The starting design was a 118-residue nanobody modelled against the SipL SPOCS domain-containing protein of Kurthia zopfii.

Target sequence: MKVERSSLEIPAHIHTNIELEKEMHIPIGKILKAVTCTFNSEILLIIVPLDKIISLSKCEKLDGDFEIIGDFEVIEEIFNSTSTTKIYLDRSLFFQPEYYVLDWHVRMVRLVLLEEIIQSINFNAWVDFTE

Starting nanobody: QVKLEESGGGLVQAGGSLRLSCAASGSTDSIDNMGWFRQAPGKEREFVADIEWDGDRKYYADSVKGRFTIYRDNYKNTVYLQMNSLKPEDTAVYYCNAFVYKELRLYWGQGTQVTVSS

Computed backbone of the complex, before any changes:
């Protein structure tokens, strides 16, 4: 199924996610981020809503060396990417039918349906990594 | 180690139904979720459905929502995919998978062919 997408330019005076929420009415809980991690020296990405954090207690259950490297807002290059990088979708994504893909570099934001995320990101598995 | 054995595929006419089964063996206590992907010739692998191992949450691709039901037998290590109102577009090899969170590892079955004739 294909759904029409809306893209908006971010006005030049807006510099933060807080300003984006207040002026463009884009809730931070509906912005996608990617958390970069390593597990036994292998790089992986976990896609979560921006306002979620990786649970330390859930990480402790892993059988291996796990490290959180950092995070970034998901941008268009993640969709339809070639990939040997393992990408996981967090189950917290199921609580909203749509999310914003935010790209500060080109100052654009796009509304993306959860189905597009599922179909366009070549993900490995659903995970429950957040609290 | 987890091993997965699919069954229940076959040829069916449009509008018909099939039930796929996926039996897990081995270290099944480690499984966190199981699900189904499918791949038609010349197409990329497509997510179909997923169920949490405890049976609380189910997820479906929009293309199958309302037609397919994933469920688990609580006393068996088996996941089922009930496929109703089948369409020729559902023709694919259906792969069962199991995710083991402790390993961050996805185990796959060998697949079962579903062919829907018009």
């Amino acid at each position: 199924m294909k759904v029409e997408r809306s893209s908006l330019e971010i006005p030049a005076h807006i510099h933060t996610n807080i300003e984006l929420e207040k002026e463009m009415h884009i809730p931070i809980g509906k912005i996608l981020k990617a958390v970069t991690c390593t597990f036994n020296s292998e790089i992986l990405l976990i896609i979560v809503p921006l306002d979620k954090i990786i649970s330390l207690s859930k990480c402790e259950k892993l059988d291996g060396d796990f490290e959180i490297i950092g995070d970034f807002e998901v941008i268009e290059e993640i969709f339809n990417s070639t990939s040997t990088t393992k990408i996981y979708l967090d189950r917290s994504l199921f609580f909203q039918p749509e999310y914003y893909v935010l790209d500060w570099h080109v100052r654009m934001v796009r509304l993306v349906l959860l189905e597009e995320i599922i179909q366009s990101i070549n993900f490995n598995a659903w995970v429950d990594f957040t609290e | 180690q987890v091993k997965l054995e699919e069954s229940g595929g076959g040829l069916v006419q449009a509008g018909g139904s099939l039930r796929l089964s996926c039996a897990a063996s081995g270290s099944t206590d480690s499984i966190d979720n199981m699900g189904w992907f499918r791949q038609a010739p010349g197409k990329e692998r497509e997510f179909v459905a997923d169920i949490e191992w405890d049976g609380d949450r189910k997820y479906y691709a929009d293309s199958v929502k309302g037609r397919f039901t994933i469920y688990r037998d609580n006393y068996k290590n088996t996941v089922y995919l009930q496929m109703n109102s089948l369409k020729p577009e559902d023709t694919a090899v259906y792969y069962c998978n199991a995710f083991v969170y402790k390993e961050l590892r996805l185990y796959w079955g060998q697949g079962t062919q579903v062919t829907v004739s018009s």

Residues are numbered sequentially along each chain, not by an antibody scheme. All structures and binding effects here are computed estimates that experiments would have to confirm.

The nanobody engaged the target with both its loops and its framework. In CDR3, Phe99 lay against the target's Tyr88, Ala125 and Val127, while Tyr101 and Leu104 shared the target's Leu62 and Phe129. In CDR2, Asp50 and Glu52 formed salt bridges with target Arg91, and Tyr59 rested on that arginine and target Phe94. Framework residues Phe37 and Phe47 met target Phe123, with Phe47 also reaching the target's Ile118 and Trp126. Each candidate was made from, and compared with, the best design so far, called the parent.

With G55S+E103R, the binder was predicted to hold the target more tightly. In CDR3, Glu103 had only grazed target Phe39, whereas Arg103 formed a salt bridge with target Asp63, although the binder's Lys102 stopped packing against that aspartate. Position 55 in CDR2 made no lasting contact as glycine or serine. Reversing a negative charge near an acidic residue is the likelier explanation, but the substitutions were not separated. This candidate became the parent.

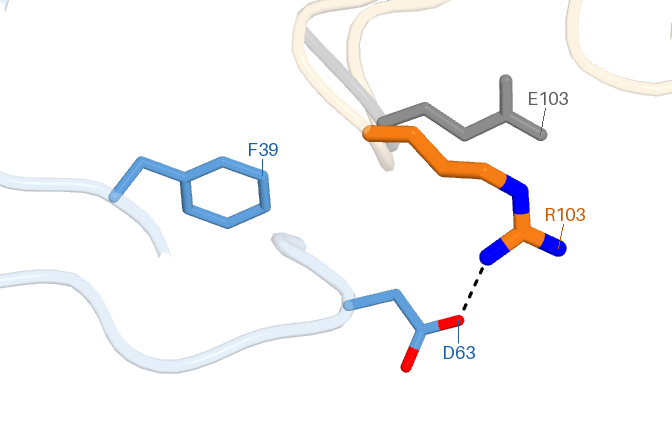
E103R beside target Phe39 and Asp63, with the old side chain gray, the new one orange and target residues blue. In every panel, a dashed line is a polar contact in that particular model; the text follows the consensus of the predictions, so the two can differ.

E52V+L106N left the computed stability of the complex about unchanged. Val52 still lay against target Arg91 but could not keep the glutamate's salt bridge. In CDR3, Asn106 preserved the leucine's contact with target Asn124 and added a hydrogen bond to its backbone. Gains and losses may have cancelled, or neither may have mattered much. The parent was kept.

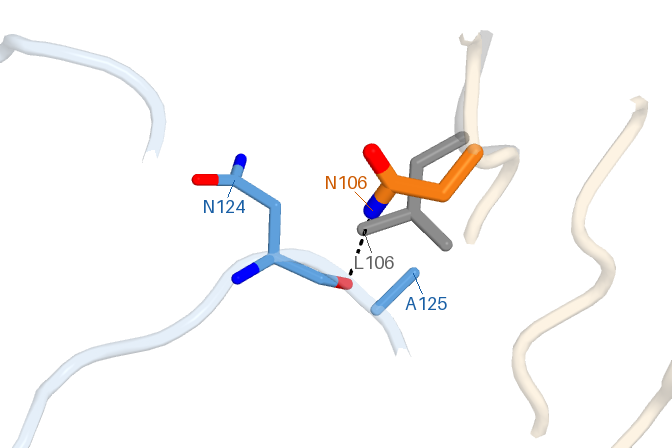
L106N beside target Asn124 and Ala125.

Our calculations indicated that Y59W+F99Y+R103K strongly disfavored complex formation. The candidate could not be placed reliably on the target, so its contacts were unknown. It enlarged two well-packed aromatic residues, Tyr59 and Phe99, and changed the arginine paired with target Asp63. Crowding was possible, but no single substitution could be blamed, and none was kept.

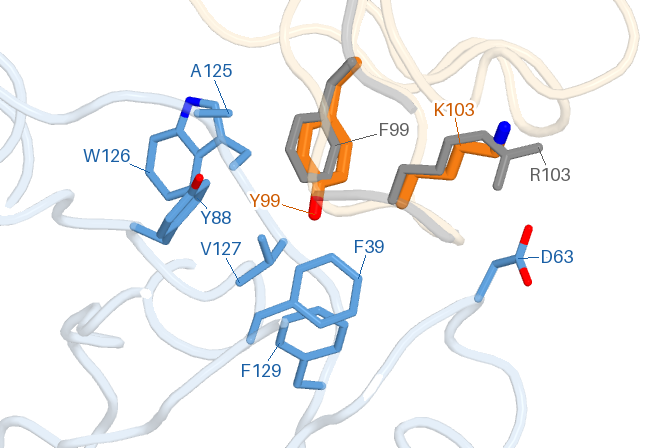
F99Y and R103K with target Phe39, Asp63, Tyr88, Ala125, Trp126, Val127 and Phe129.

F99R+Y101R gave a binder predicted to be far looser than the parent, and again no dependable pose emerged. Phe99 had covered a largely nonpolar patch, while Tyr101 had packed against the target's Lys58, Leu62 and Phe129 and hydrogen-bonded to the Lys58 backbone. Arginines would bring positive charge to both sites, which is probably costly where water is excluded and no partner is waiting. The parent stood.

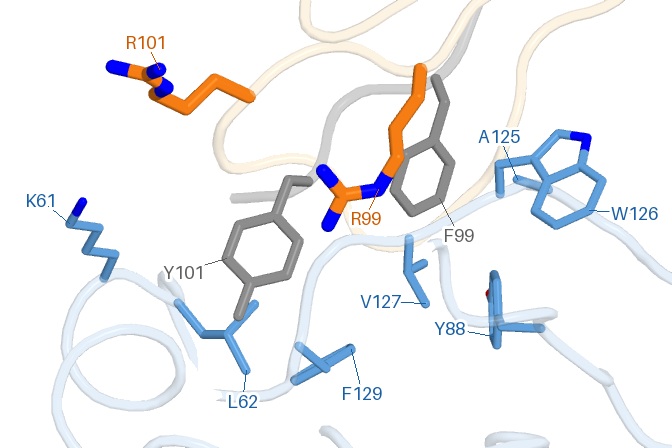
F99R and Y101R laid onto the parent's pose, near target Leu62, Tyr88, Ala125, Val127 and Phe129.

Under E52V+Y101E+K102R, predicted affinity went up. Val52 again traded the salt bridge with target Arg91 for simple packing. Glu101 gave up the tyrosine's contacts with the target's Lys58 and Leu62, but stayed against target Phe129 and hydrogen-bonded to the backbone of target Asp128. Arg102 kept the lysine's backbone-to-backbone hydrogen bond with target Asp63 and added packing and a salt bridge there. These new interactions may have outweighed the losses, which included a hydrogen bond from the Leu104 backbone to target Tyr88. All three substitutions were carried forward.

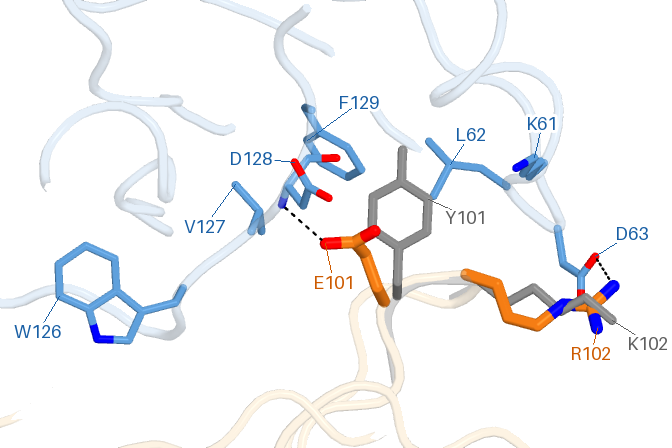
Y101E and K102R near target Lys61, Leu62, Asp63, Asp128 and Phe129.

For binding to the target, V52L+L104E was predicted to be severely detrimental, and it left no trustworthy pose. Leu104 had sat against the rings of the target's Phe39 and Phe129, where a carboxylate would find little to replace the water it shed. That seemed a greater disturbance than lengthening Val52 beside target Arg91, though the effects were not isolated. Both substitutions were dropped.

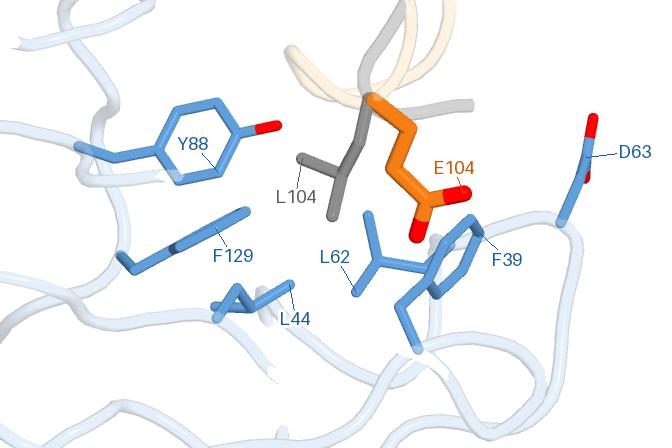
L104E laid onto the parent's pose, among target Phe39, Leu44, Leu62, Asp63, Tyr88 and Phe129.

With V52L+Y59M+R103M, the binder appeared in the calculations to bind less tightly. Leu52 touched target Arg91 as valine had. Met59 kept target Phe94 and reached target Trp126, but lost the tyrosine's contact with Arg91. Met103 lay against target Asp63 with no charge to pair with it. Losing either the aromatic ring or the salt bridge could have contributed, and the parent was retained.

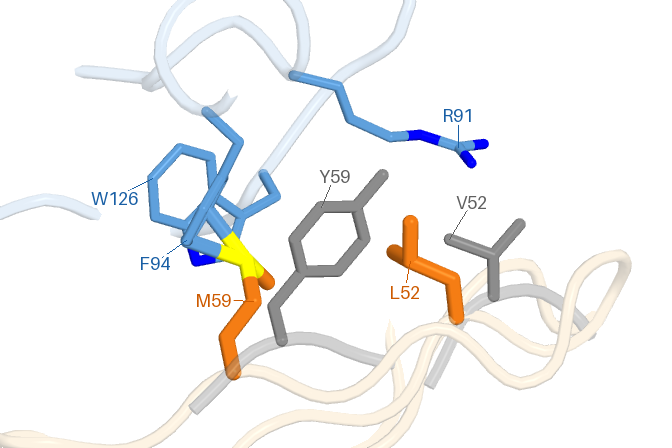
Y59M and V52L with target Arg91, Phe94 and Trp126.

W53I+R105E stabilized the modelled complex. Neither position 53 in CDR2 nor position 105 in CDR3 touched the target consistently, before or after, and the binder's Arg103 even lost its salt bridge with target Asp63. The contacts therefore did not explain the gain, which might have reflected loop shape or overall charge. This candidate became the parent.

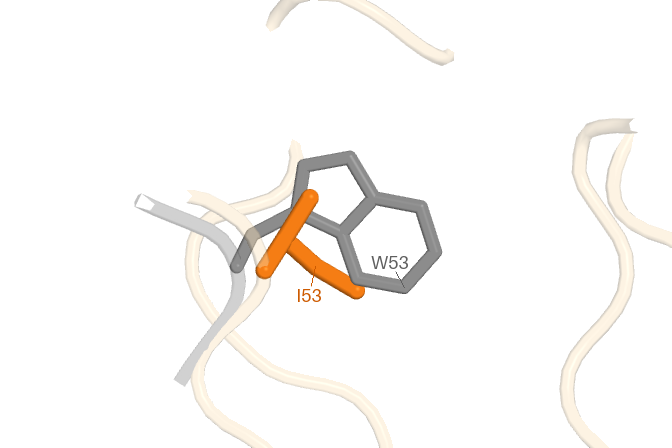
W53I, with no target residue close enough to be drawn.

The calculations showed F99Y+R102L weighing heavily against complex formation, although the contacts changed little. Tyr99 met the same target residues as phenylalanine: Tyr88, Ala125 and Val127. Leu102 preserved the backbone hydrogen bond with target Asp63 and packed against it and target Leu62. A poorly accommodated hydroxyl at 99, or the loss of positive charge near Asp63, might have been responsible, but the contacts alone gave no answer. The parent stayed.

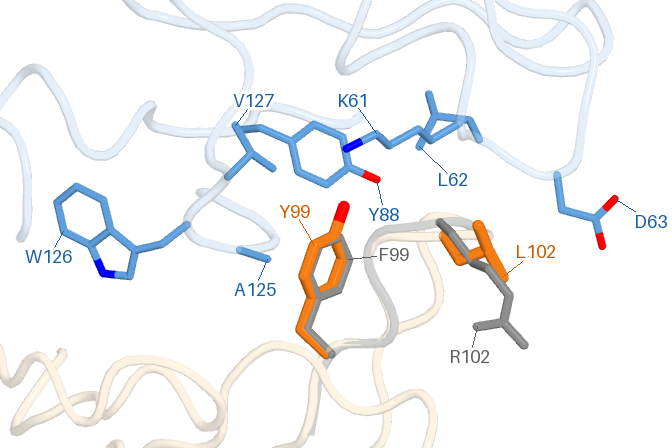
F99Y and R102L near target Leu62, Asp63, Tyr88, Ala125 and Val127.

F99R+R103T produced a much weaker predicted binder than the parent. Arg99 hydrogen-bonded to the backbone of target Trp126 and still touched target Val127, but abandoned the target's Tyr88 and Ala125. The short Thr103 only brushed target Asp63, and the binder's Glu101 lost its bond to the target Asp128 backbone. One new hydrogen bond apparently could not pay for so much lost contact, and the candidate was set aside.

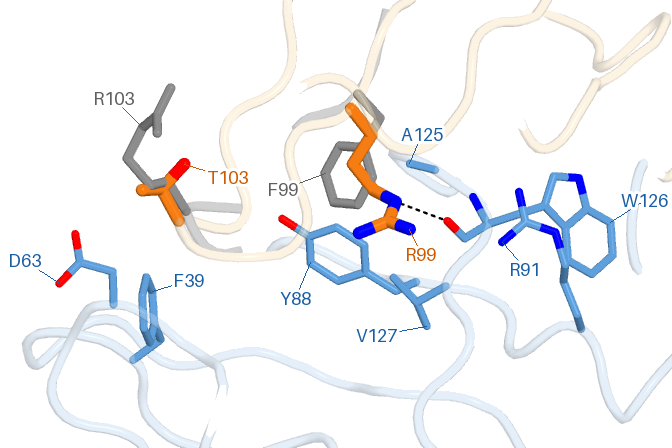
F99R and R103T near target Phe39, Asp63, Tyr88, Ala125, Trp126 and Val127.

Under N33D+F99I, computed affinity fell sharply. In CDR1, Asn33 had been making only glancing contact with the target's Arg91 and Trp126, and Asp33 formed a salt bridge with that arginine. Ile99 kept the target's Tyr88 and Ala125 but no longer reached Val127. This suggested that position 99 needed shape and reach as well as hydrophobicity, though Asp33 could have carried its own cost. Neither substitution was kept.

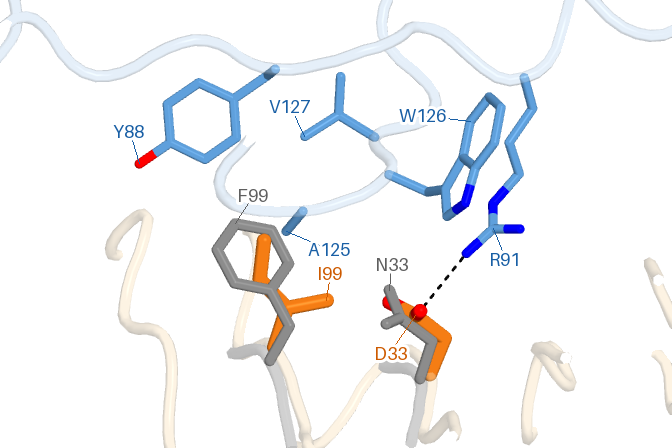
F99I and N33D with target Tyr88, Arg91, Ala125, Trp126 and Val127.

Y59T+R103E was predicted to be detrimental to binding. Thr59 left the target's Arg91 and Phe94 and touched target Ile118 instead, while Glu103 scarcely met target Asp63, whose charge it shared. Neighbors rearranged as well: the binder's Asp54 paired with target Arg91 and its Arg57 reached target Phe94, but Phe37 lost target Phe123 and Phe47 lost the target's Gln119 and Trp126. The new contacts seemingly did not make up for the loosened framework, and the parent remained.

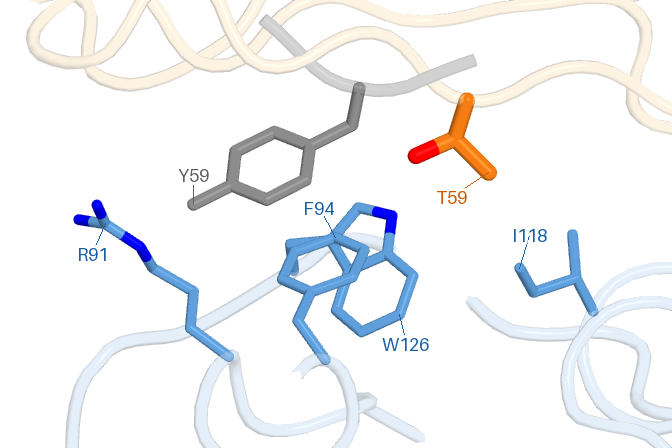
Y59T with target Arg91, Phe94, Ile118 and Trp126.

With F99L+E101P, the binder was expected to bind far less tightly, and no reliable pose was found. Leucine lacks the flat ring that had spanned the target's Tyr88, Ala125 and Val127. Proline restricts the backbone and might have distorted CDR3 where Glu101 met the target's Asp128 and Phe129. Both explanations remained inferences, and the parent was unchanged.

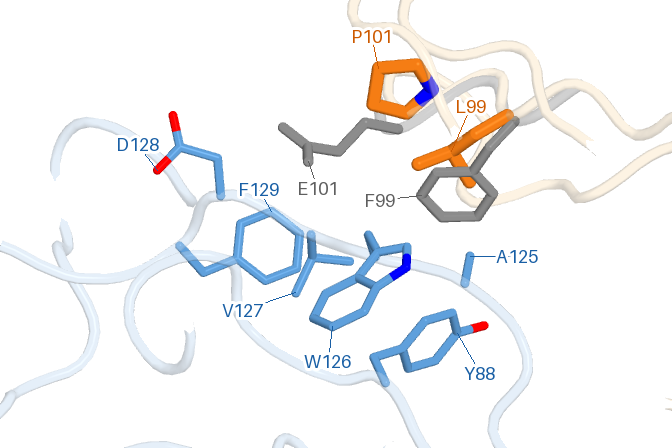
F99L and E101P laid onto the parent's pose, near target Tyr88, Ala125, Val127, Asp128 and Phe129.

R102S+R103E destabilized the predicted complex. Ser102 kept the backbone hydrogen bond with target Asp63, but Glu103 withdrew from that residue and only skimmed target Phe39. The binder's Glu101 gained a salt bridge with target Lys61, and its Asn33 bonded to the target Trp126 backbone. Even so, removing two positive charges and adding a negative one beside Asp63 probably cost more. The candidate was not adopted.

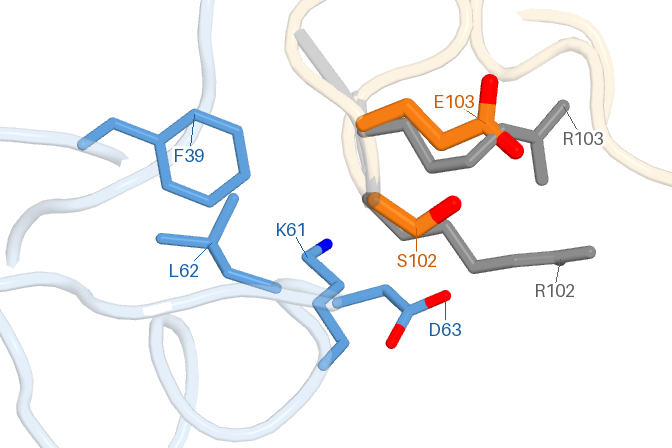
R102S and R103E with target Phe39, Lys61, Leu62 and Asp63.

Our calculations indicated that N33L+F99R+R102Q greatly disfavored complex formation, and the binder took up a different pose. Leu33 lay against target Arg91, and Gln102 retained the backbone bond with target Asp63. Arg99 had left the phenylalanine's patch for a salt bridge and backbone hydrogen bond with target Asp128, which put it near the like charge of target Lys58. These polar contacts appeared to be a poor exchange for the original packing, and the parent was kept.

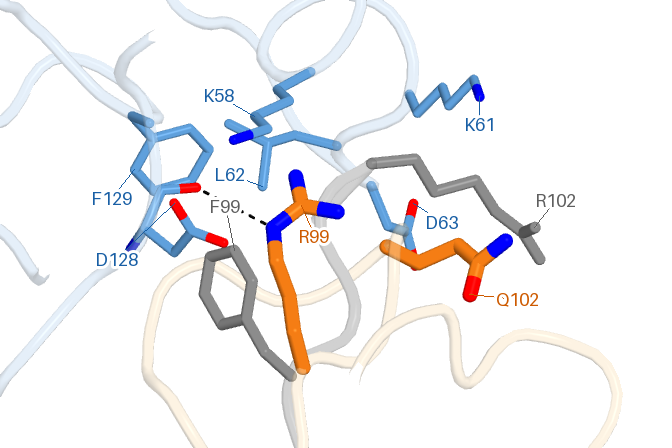
F99R and R102Q, with the parent laid onto the new pose, near target Lys58, Asp63, Asp128 and Phe129.

The best design overall was the one that emerged from W53I+R105E. It carried E52V+W53I+G55S+Y101E+K102R+E103R+R105E, had a confidently modelled interface, and was predicted to bind far better than the starting nanobody.

Final sequence: QVKLEESGGGLVQAGGSLRLSCAASGSTDSIDNMGWFRQAPGKEREFVADIVIDSDRKYYADSVKGRFTIYRDNYKNTVYLQMNSLKPEDTAVYYCNAFVERRLELYWGQGTQVTVSS

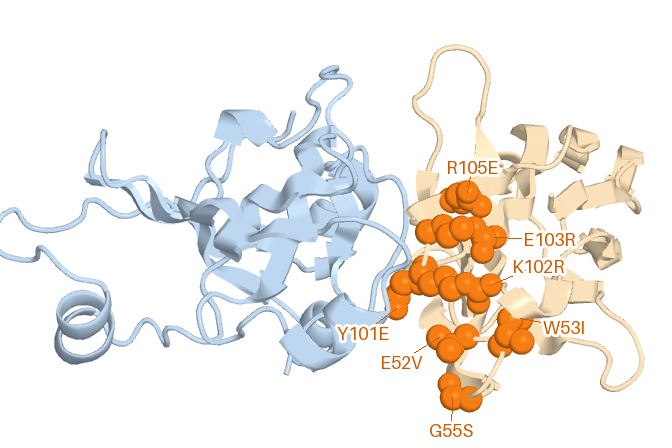
The whole final complex, with the target pale blue, the binder pale orange and the side chains that differ from the start as orange spheres.

Taken together, the predictions favored an aromatic and hydrophobic core. The clearest preference was for Phe99 against the target's Tyr88, Ala125 and Val127: every candidate with tyrosine, arginine, isoleucine or leucine there fared far worse, although each carried other substitutions too. The best design also kept nonpolar Leu104 on the target's Phe39 and Phe129, Tyr59 on its Arg91 and Phe94, and framework Phe37 and Phe47 on its Phe123.

Around that core, the predictions favored arginines at binder positions 102 and 103 beside target Asp63, even though neither held a salt bridge in the final model and the backbone bond from 102 survived varied side chains. Glutamate suited position 101, reaching the target's Asp128 backbone and Phe129. Asp50 supplied the acidic partner for target Arg91, and valine sufficed at 52. On this computed evidence, a designer should avoid replacing Phe99 or Tyr59, putting charge at 104 or proline at 101, returning an acid to 103, and giving up established packing for an extra polar contact.